The target is N-(5'-phosphoribosyl)anthranilate isomerase from Clostridium sp. OM02-18AC.

Target sequence: MGARNVTKIKICGLRRPEDIQAVNQYFPDYAGFVFAPGKCQITPGQAEKLSRMLNPNICPVGVFVNESEDIICRLADSGVIRAIQFHGQETEEQIHRMKNRFPDIPVIRAVSMKQDHELKRWDASEADYLLLDAGSGGTGHTFDHSLITQAGAIQNHGF

Starting binder sequence: MKRTIILPLDEKNGSELKVTVEDFDDGRVKVTVEVTNDAPVSVRVIYPKKFPADRPLIIEVSPL

Here is the predicted structure of the unmutated complex.
């Protein structure tokens, strides 16, 4: 009864107040704020406003690519983010420092075939989660999930 | 258990992203992603590092 295997849902790339309104209505487990350059980039000031609007039961995740630790720590100290996602070339030393500073904050590490093709680095990582690119092939974890992408149409896949 | 998340993508044309995640009693997970107007999205799996896993997988969906 209490031992449920309910899959968690993270919606990433939130940048507008209406994005927050949507997640507050539909209630994913995680909401992603992207600080790295790109289409979905927001600033720390924008994230503060959006995080203040977010239902407190939804976990705000900061997504970073080689960002300054001072900025990450400020966002975590203020509660604007409550989880850290490293999506660049961050080192295990950086992960170690974040875990020491924020022992209760989950750390997600994105794994790239170019950078992380050796499993021993993965085994030694202090990250709580790994984000894996499906379909890269053959060095670590293989995920067998059916996902739907088709121009003008979307198909359901089940196991 | 079935959970649905709907995220508006573009206010002016009503585009939206709809994500449905179903957990079945036998442990299977079905993920359905529907996007209007062929807007690109990414779907990724976030795997807990500890084995055996003491917490569930996370399905991440992002508009691109």
């Amino acid at each position: 009864m209490g031992a449920r295997n309910v899959t968690k849902i993270k919606i990433c790339g939130l940048r507008r107040p209406e994005d927050i309104q949507a997640v507050n209505q539909y209630f994913p487990d995680y909401a992603g704020f992207v600080f790295a350059p790109g289409k979905c980039q927001i600033t720390p000031g924008q994230a503060e406003k959006l995080s203040r609007m977010l239902n407190p039961n939804i976990c705000p995740v900061g997504v970073f690519v080689n960002e300054s630790e001072d900025i990450i720590c400020r966002l975590a100290d203020s509660g604007v983010i409550r989880a850290i996602q490293f999506h660049g070339q961050e080192t295990e030393e950086q992960i170690h420092r974040m875990k020491n500073r924020f022992p209760d904050i989950p750390v997600i590490r994105a794994v790239s075939m170019k950078q992380d093709h050796e499993l021993k680095r993965w085994d030694a990582s202090e990250a709580d989660y790994l984000l894996l690119d499906a379909g890269s092939g053959g060095t670590g974890h293989t995920f067998d999930h059916s996902l739907i992408t088709q121009a003008g149409a979307i198909q359901n896949h089940g196991f | 258990m079935k959970r649905t998340i709907i995220l508006p993508l573009d206010e002016k044309n009503g585009s939206e992203l709809k994500v449905t995640v179903e957990d079945f009693d036998d442990g299977r997970v079905k993920v359905t992603v529907e996007v209007t107007n062929d807007a690109p999205v990414s779907v990724r799996v976030i795997y807990p590092k500890k084995f055996p896993a003491d917490r569930p997988l996370i399905i991440e969906v992002s508009p691109l």

All structures and binding outcomes here are predictions, with no affinity measurements behind them.

Problem 1. With the starting binder as the reference, what does mutating it by Ile5Val + Asp38Gly do?

Solution. Predicted binding is unchanged, so the reference stays. In the binder's first strand, Val5 keeps isoleucine's contacts with target Ile9, Ile11, Tyr26 and Pro28, suggesting that a smaller branched side chain suffices for this hydrophobic patch. Loop position 38 only grazes the target in either form.

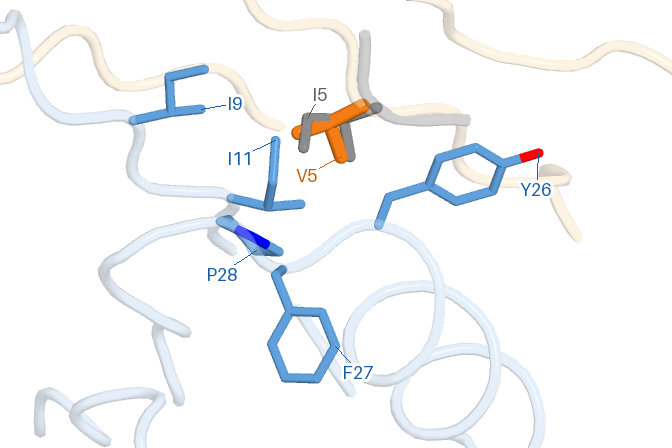
Ile5Val beside target Ile9, Ile11, Tyr26 and Pro28, with the old side chain gray, the new one orange and target residues blue. Dashes in these pictures mark polar contacts in a single prediction; the description keeps to bonds found in a majority of the models.

Problem 2. How does the binder fare with Ile5Glu + Arg44Pro?

Solution. Predicted affinity decreases, and the pair is dropped. Glu5 brings a charge to the hydrophobic patch and loses target Ile11 and Pro28. In the fourth strand, Pro44 still touches target Leu131 but lacks arginine's salt bridge to Asp133; proline also suits strands poorly. Either mutation could be responsible.

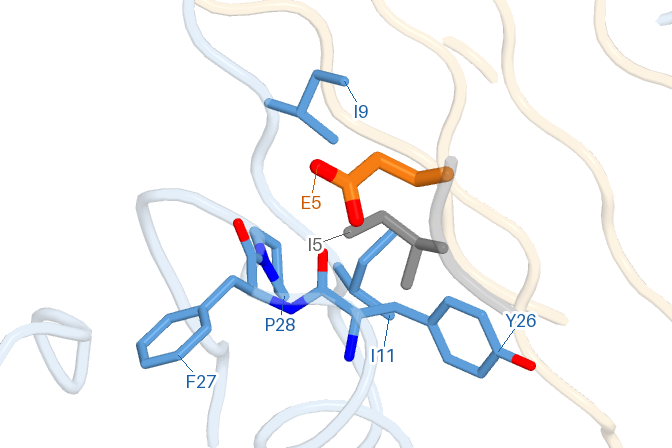
Ile5Glu with target Ile9, Ile11, Tyr26 and Pro28.

Problem 3. What follows from Arg3Met in the first strand?

Solution. Predicted binding is greatly reduced, so arginine stays. Arg3 hydrogen-bonds to the backbone of target Thr7 and Phe27, forms a salt bridge with Asp29 and lies against Ile9. Methionine keeps only the Ile9 contact, which suggests that the charged, hydrogen-bonding tip is what matters.

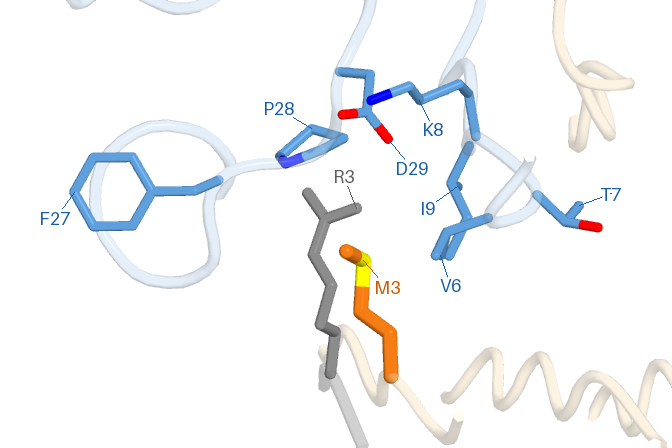
Arg3Met with target Thr7, Ile9, Phe27 and Asp29.

Problem 4. What is the effect of Arg44Lys?

Solution. The mutation is predicted to be tolerated, but does not replace the reference. Like arginine, Lys44 rests against target Leu131 and pairs with Asp133. A long chain with a positive end appears sufficient here.

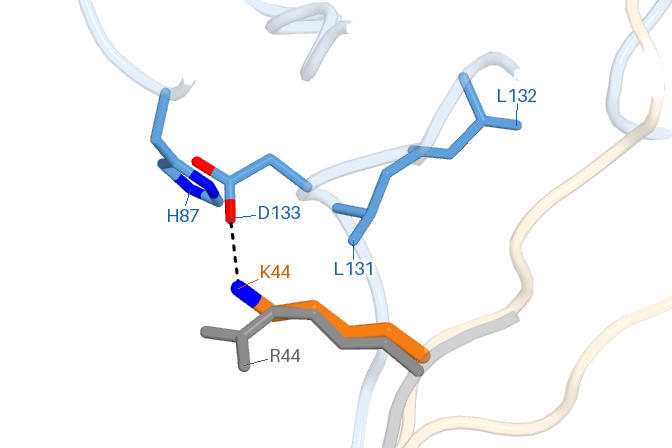
Arg44Lys with target Leu131 and Asp133.

Problem 5. What happens with Tyr47Phe + Glu60Phe?

Solution. By the model, this variant is much less likely to bind, and it is discarded. Fourth-strand Phe47 keeps its backbone bond to target Leu130, but its ring leaves His141 and Phe143 for Leu130, Leu132 and Phe159. Fifth-strand Phe60 gains target Leu131 and forfeits glutamate's salt bridge to Lys10. Losing that charge pair is a plausible cause, though neither mutation is tested alone.

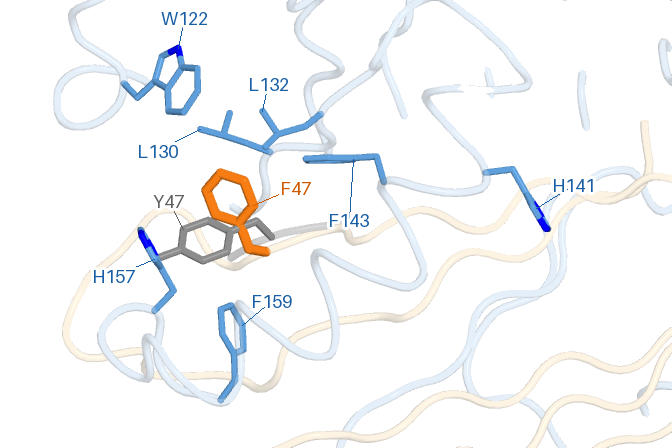
Tyr47Phe with target Leu130, Leu132, His141, Phe143 and Phe159.

Problem 6. Does Arg28Lys, in the third strand, alter binding?

Solution. Predicted affinity holds steady, and the reference stands. Arg28 has no stable target contact in this design, and lysine keeps its charge while only brushing target Thr149.

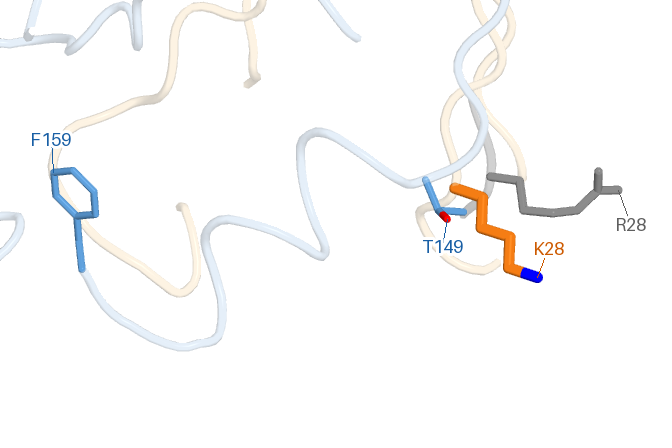
Arg28Lys with target Thr149 and Phe159.

Problem 7. What does Arg3Phe + Glu34Asp do?

Solution. The pair is predicted to be severely damaging and is rejected. The binder shifts on the target, and Phe3, like methionine earlier, retains Ile9 but none of arginine's polar bonds. Third-strand Glu34 loses only a faint contact with target Ile154. Given round 3, position 3 is the likelier cause.

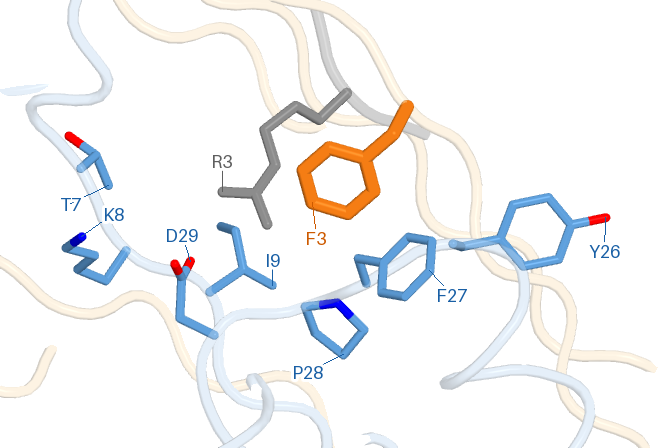
Arg3Phe with target Thr7, Ile9, Phe27 and Asp29.

Problem 8. How does the design respond to Leu7Phe in the first strand?

Solution. Predicted binding is improved, and this becomes the reference. Leu7 lies against only target Asp19, whereas Phe7 also reaches Ile11, Leu14 and Val23. The larger ring probably fills hydrophobic space between the target's strand and helix. Elsewhere, binder Arg55 gains a salt bridge to target Asp128.

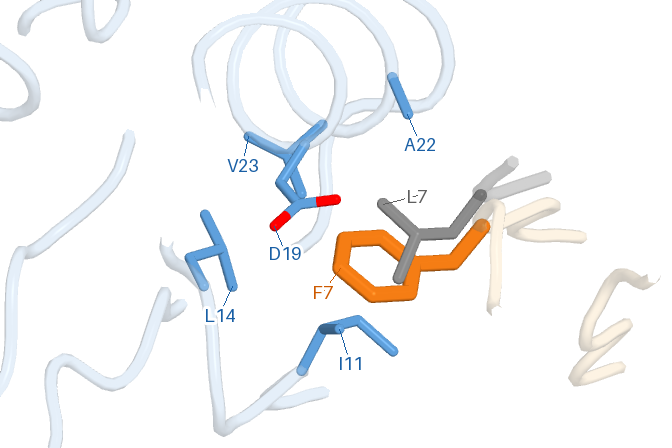
Leu7Phe with target Ile11, Leu14, Asp19 and Val23.

Problem 9. With Phe7 in place, what comes of Ile5Leu + Thr32Val?

Solution. Predicted affinity falls, so neither is kept. Leu5 loses target Ile11, and binder Pro8 loses its backbone hydrogen bond to target Arg16. Third-strand position 32 remains marginal. The patch may prefer the near-backbone branching of isoleucine or valine, but Thr32Val cannot be excluded as the cause.

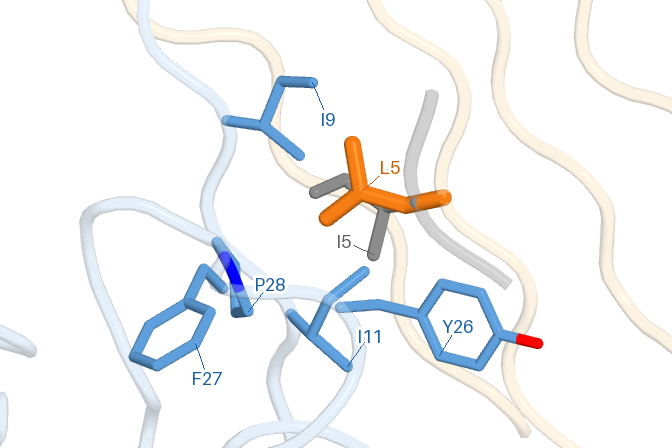
Ile5Leu with target Ile9, Ile11, Tyr26 and Pro28.

Problem 10. What is the result of Val19Leu + Pro40Lys?

Solution. The pair is predicted to be advantageous, and both mutations join Phe7 in the reference. Second-strand Leu19 lightly touches target Ile9 as well as Ile11. In a binder loop, Lys40 meets target Thr139, where proline had no lasting contact. Binder Lys30 also gains a salt bridge to target Asp144, and binder Val33 meets target Phe143. The benefit cannot be assigned to either mutation alone.

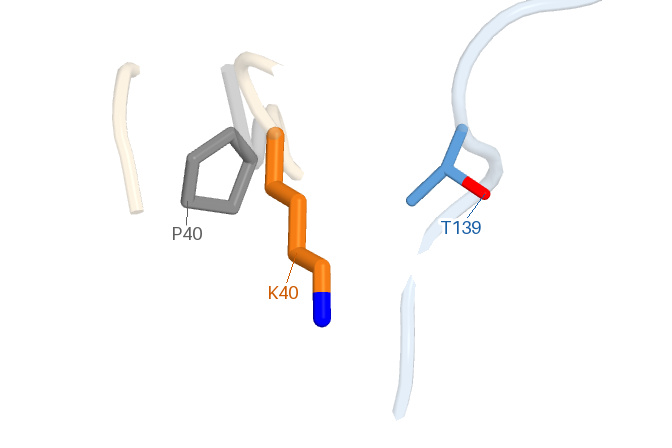
Pro40Lys with target Thr139.

Problem 11. What does Phe51Tyr do in the loop after the fourth strand?

Solution. Predicted binding is unchanged, and Phe51 stays. Phenylalanine sits against target Ala151 and Gly152, while the more polar tyrosine only skims Thr149 and Gln155. The original contacts seem dispensable.

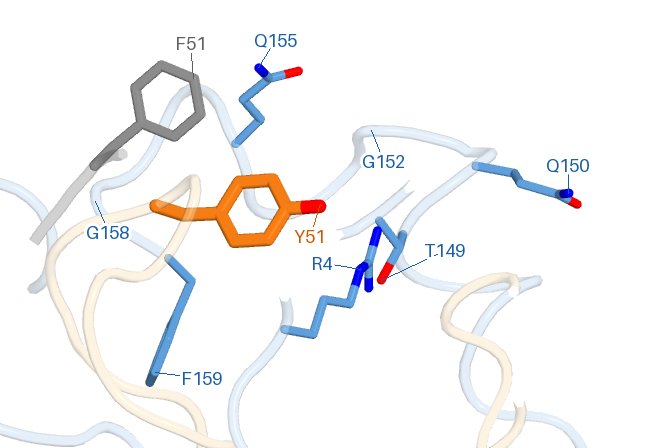
Phe51Tyr with target Thr149, Gly152 and Gln155.

Problem 12. How does Glu11Pro, in the loop after the first strand, compare?

Solution. The model finds it about as likely to bind, so the reference remains. Glu11 forms a salt bridge with target Arg16 but also lies near the like-charged Glu18. Proline removes both effects while still touching Arg16, so loss and relief may cancel.

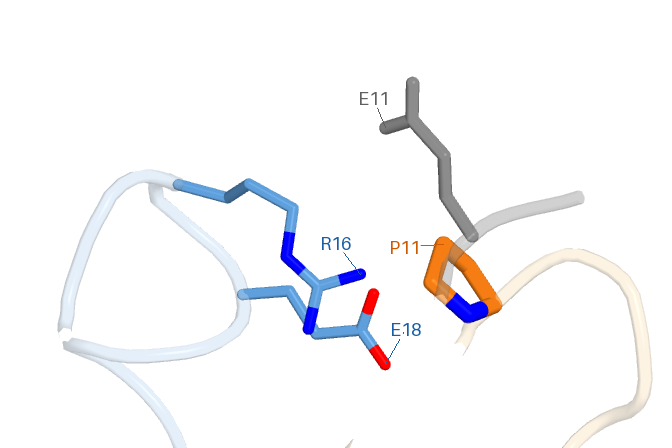
Glu11Pro with target Arg16 and Glu18.

Problem 13. What follows from Val35Thr + Leu57Ile?

Solution. Predicted affinity stays level, and neither is adopted. Third-strand Thr35 adds a hydrogen bond to the backbone of target Gly138. Ile57, just before the fifth strand, keeps the backbone bond to target Lys8 and adds contact with Thr7. These additions bring no evident net gain.

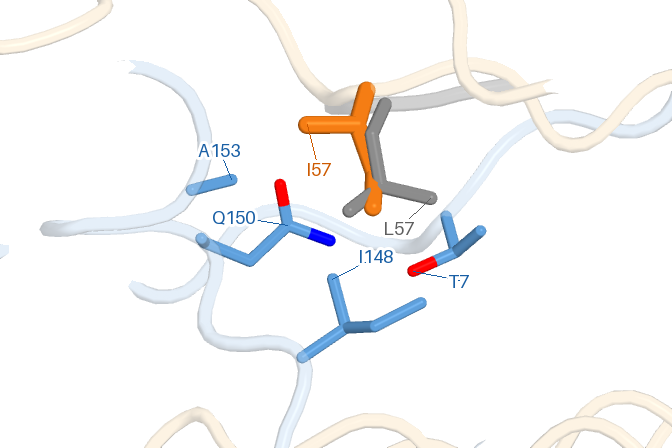
Leu57Ile with target Thr7, Ile148 and Gln150.

Problem 14. What does Leu57Ile do alone?

Solution. It is predicted to be tolerated, leaving the reference in place. Isoleucine reaches target Thr7 and Gln150, but the bond to Lys8 comes from the backbone, which either residue supplies.

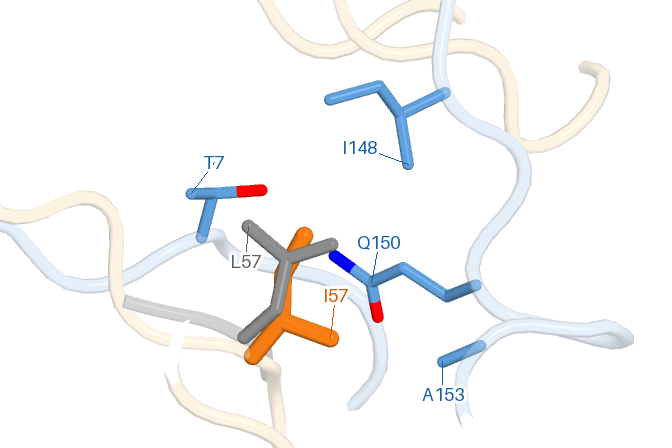
Leu57Ile with target Thr7, Gln150 and Ala153.

Problem 15. And Asn37Lys + Leu57Ile?

Solution. Predicted binding is unchanged, and the pair is set aside. Loop position 37 has no stable target contact as asparagine or lysine, while Ile57 again touches target Thr7 and bonds to Lys8.

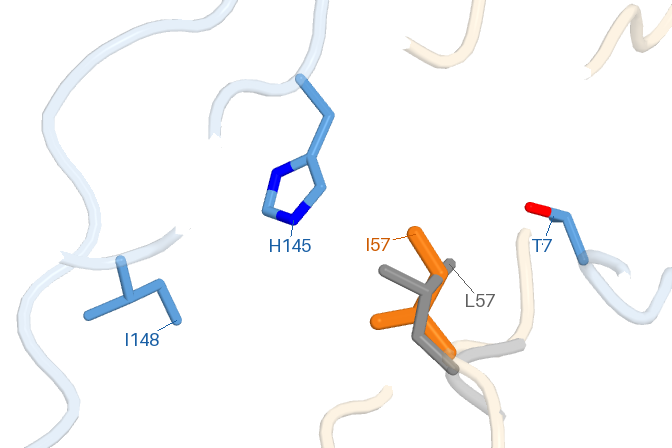
Leu57Ile with target Thr7, His145 and Ile148.

Problem 16. What is the effect of the loop mutation Ala53Ser?

Solution. Predicted affinity is about the same, so Ala53 remains. Serine gives up only a glancing contact with target Gln150. Binder Lys49 loses its hydrogen bond to the backbone of target Asp123, at no apparent cost.

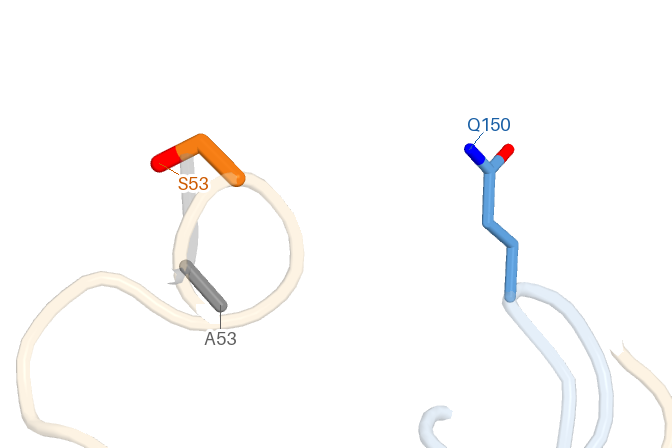
Ala53Ser with target Gln150.

Problem 17. What happens when Glu11Pro + Leu57Ile are combined?

Solution. Together they are predicted to be neutral, as each is alone, and the reference holds. Pro11 again gives up the salt bridge to target Arg16, and binder Pro8 loses its hydrogen bond to that residue. Ile57 touches target Thr7 and adds a backbone hydrogen bond to Gln150, possibly offsetting those losses.

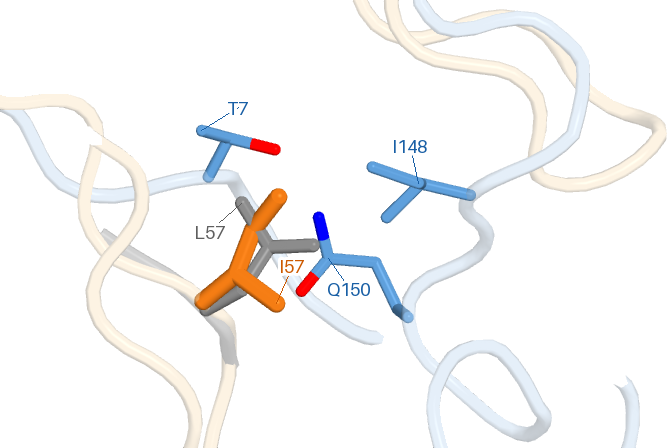
Leu57Ile with target Thr7, Ile148 and Gln150.

Problem 18. What does Leu64His do at the binder's C-terminus?

Solution. Predicted binding is unchanged, and leucine is retained. The backbone hydrogen bond to target Lys39 disappears, and histidine only brushes Lys39 and Ser136. This end of the chain probably contributes little.

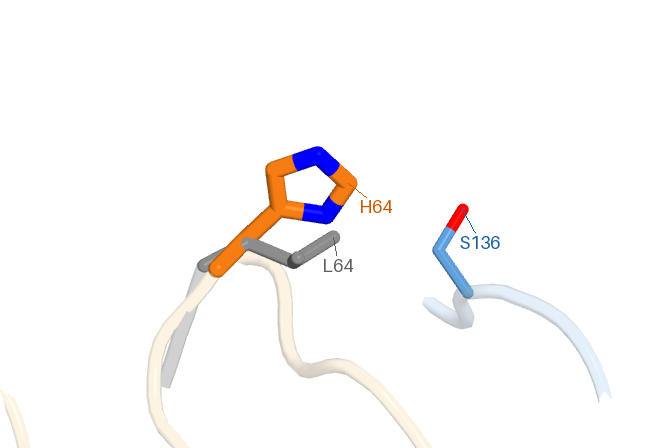
Leu64His with target Ser136.

Problem 19. How does Leu17Met + Leu57Pro fare?

Solution. The pair is predicted to be tolerated, without displacing the reference. Second-strand position 17 grazes target Ile11 either way. Pro57 keeps the backbone bond to target Lys8, presumably through its carbonyl oxygen, since proline has no amide hydrogen to donate.

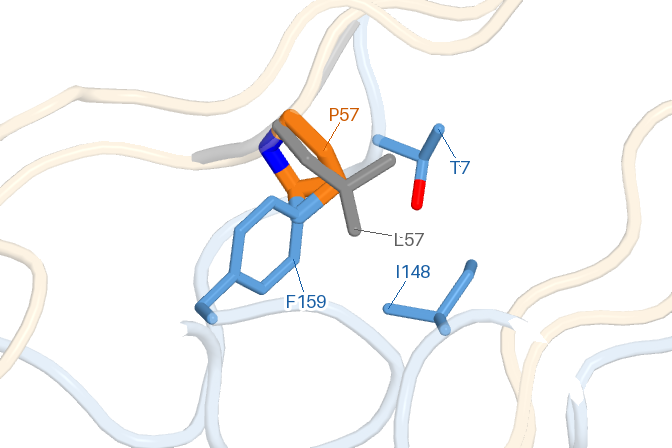
Leu57Pro with target Thr7, Ile148 and Phe159.

The best design overall comes from round 10 and carries Leu7Phe + Val19Leu + Pro40Lys. Its predicted binding is improved over the start, and its interface is modelled with confidence.

Final binder sequence: MKRTIIFPLDEKNGSELKLTVEDFDDGRVKVTVEVTNDAKVSVRVIYPKKFPADRPLIIEVSPL

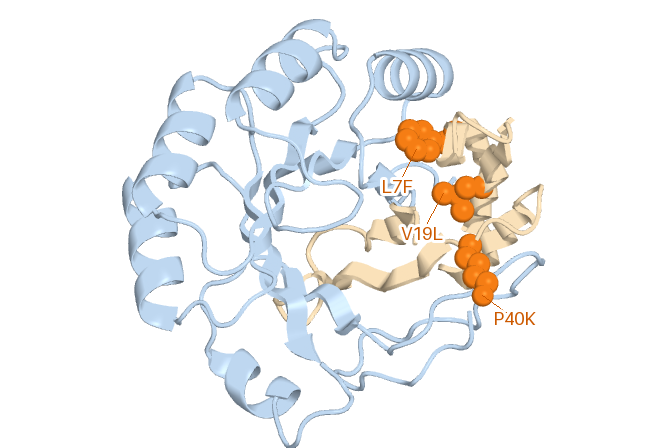
The final complex, with the target pale blue, the binder pale orange and side chains that differ from the start as orange spheres.

The predictions favor a binder that pairs its backbone with the target's strands. Binder residues 57, 59 and 61 bond to target Lys8, Lys10 and Cys12, while 45, 47 and 49 bond to target Leu132, Leu130 and Asp128. Binder Ile46 and Ile58 add hydrophobic contact around target Tyr129, though neither is varied here.

Among side chains, the clearest predicted preferences are arginine at binder position 3, for target Asp29 and the nearby backbone, and phenylalanine at 7, for target Ile11, Leu14 and Val23. Paired mutations also point, less firmly, to isoleucine or valine at 5, glutamate at 60 opposite target Lys10, and leucine at 19 together with lysine at 40. Position 44, facing target Asp133, accepts arginine or lysine.

Binder positions 11, 28, 51, 53, 57 and 64 tolerate the substitutions tried. The salt bridge from binder Lys30 to target Asp144 seems optional, since it vanishes in rounds 11 to 19 without reducing predicted binding. Above all, the predictions argue against a hydrophobic replacement for Arg3. They also caution against Ile5Glu + Arg44Pro, Ile5Leu + Thr32Val and especially Tyr47Phe + Glu60Phe, although the blame within each pair is unresolved.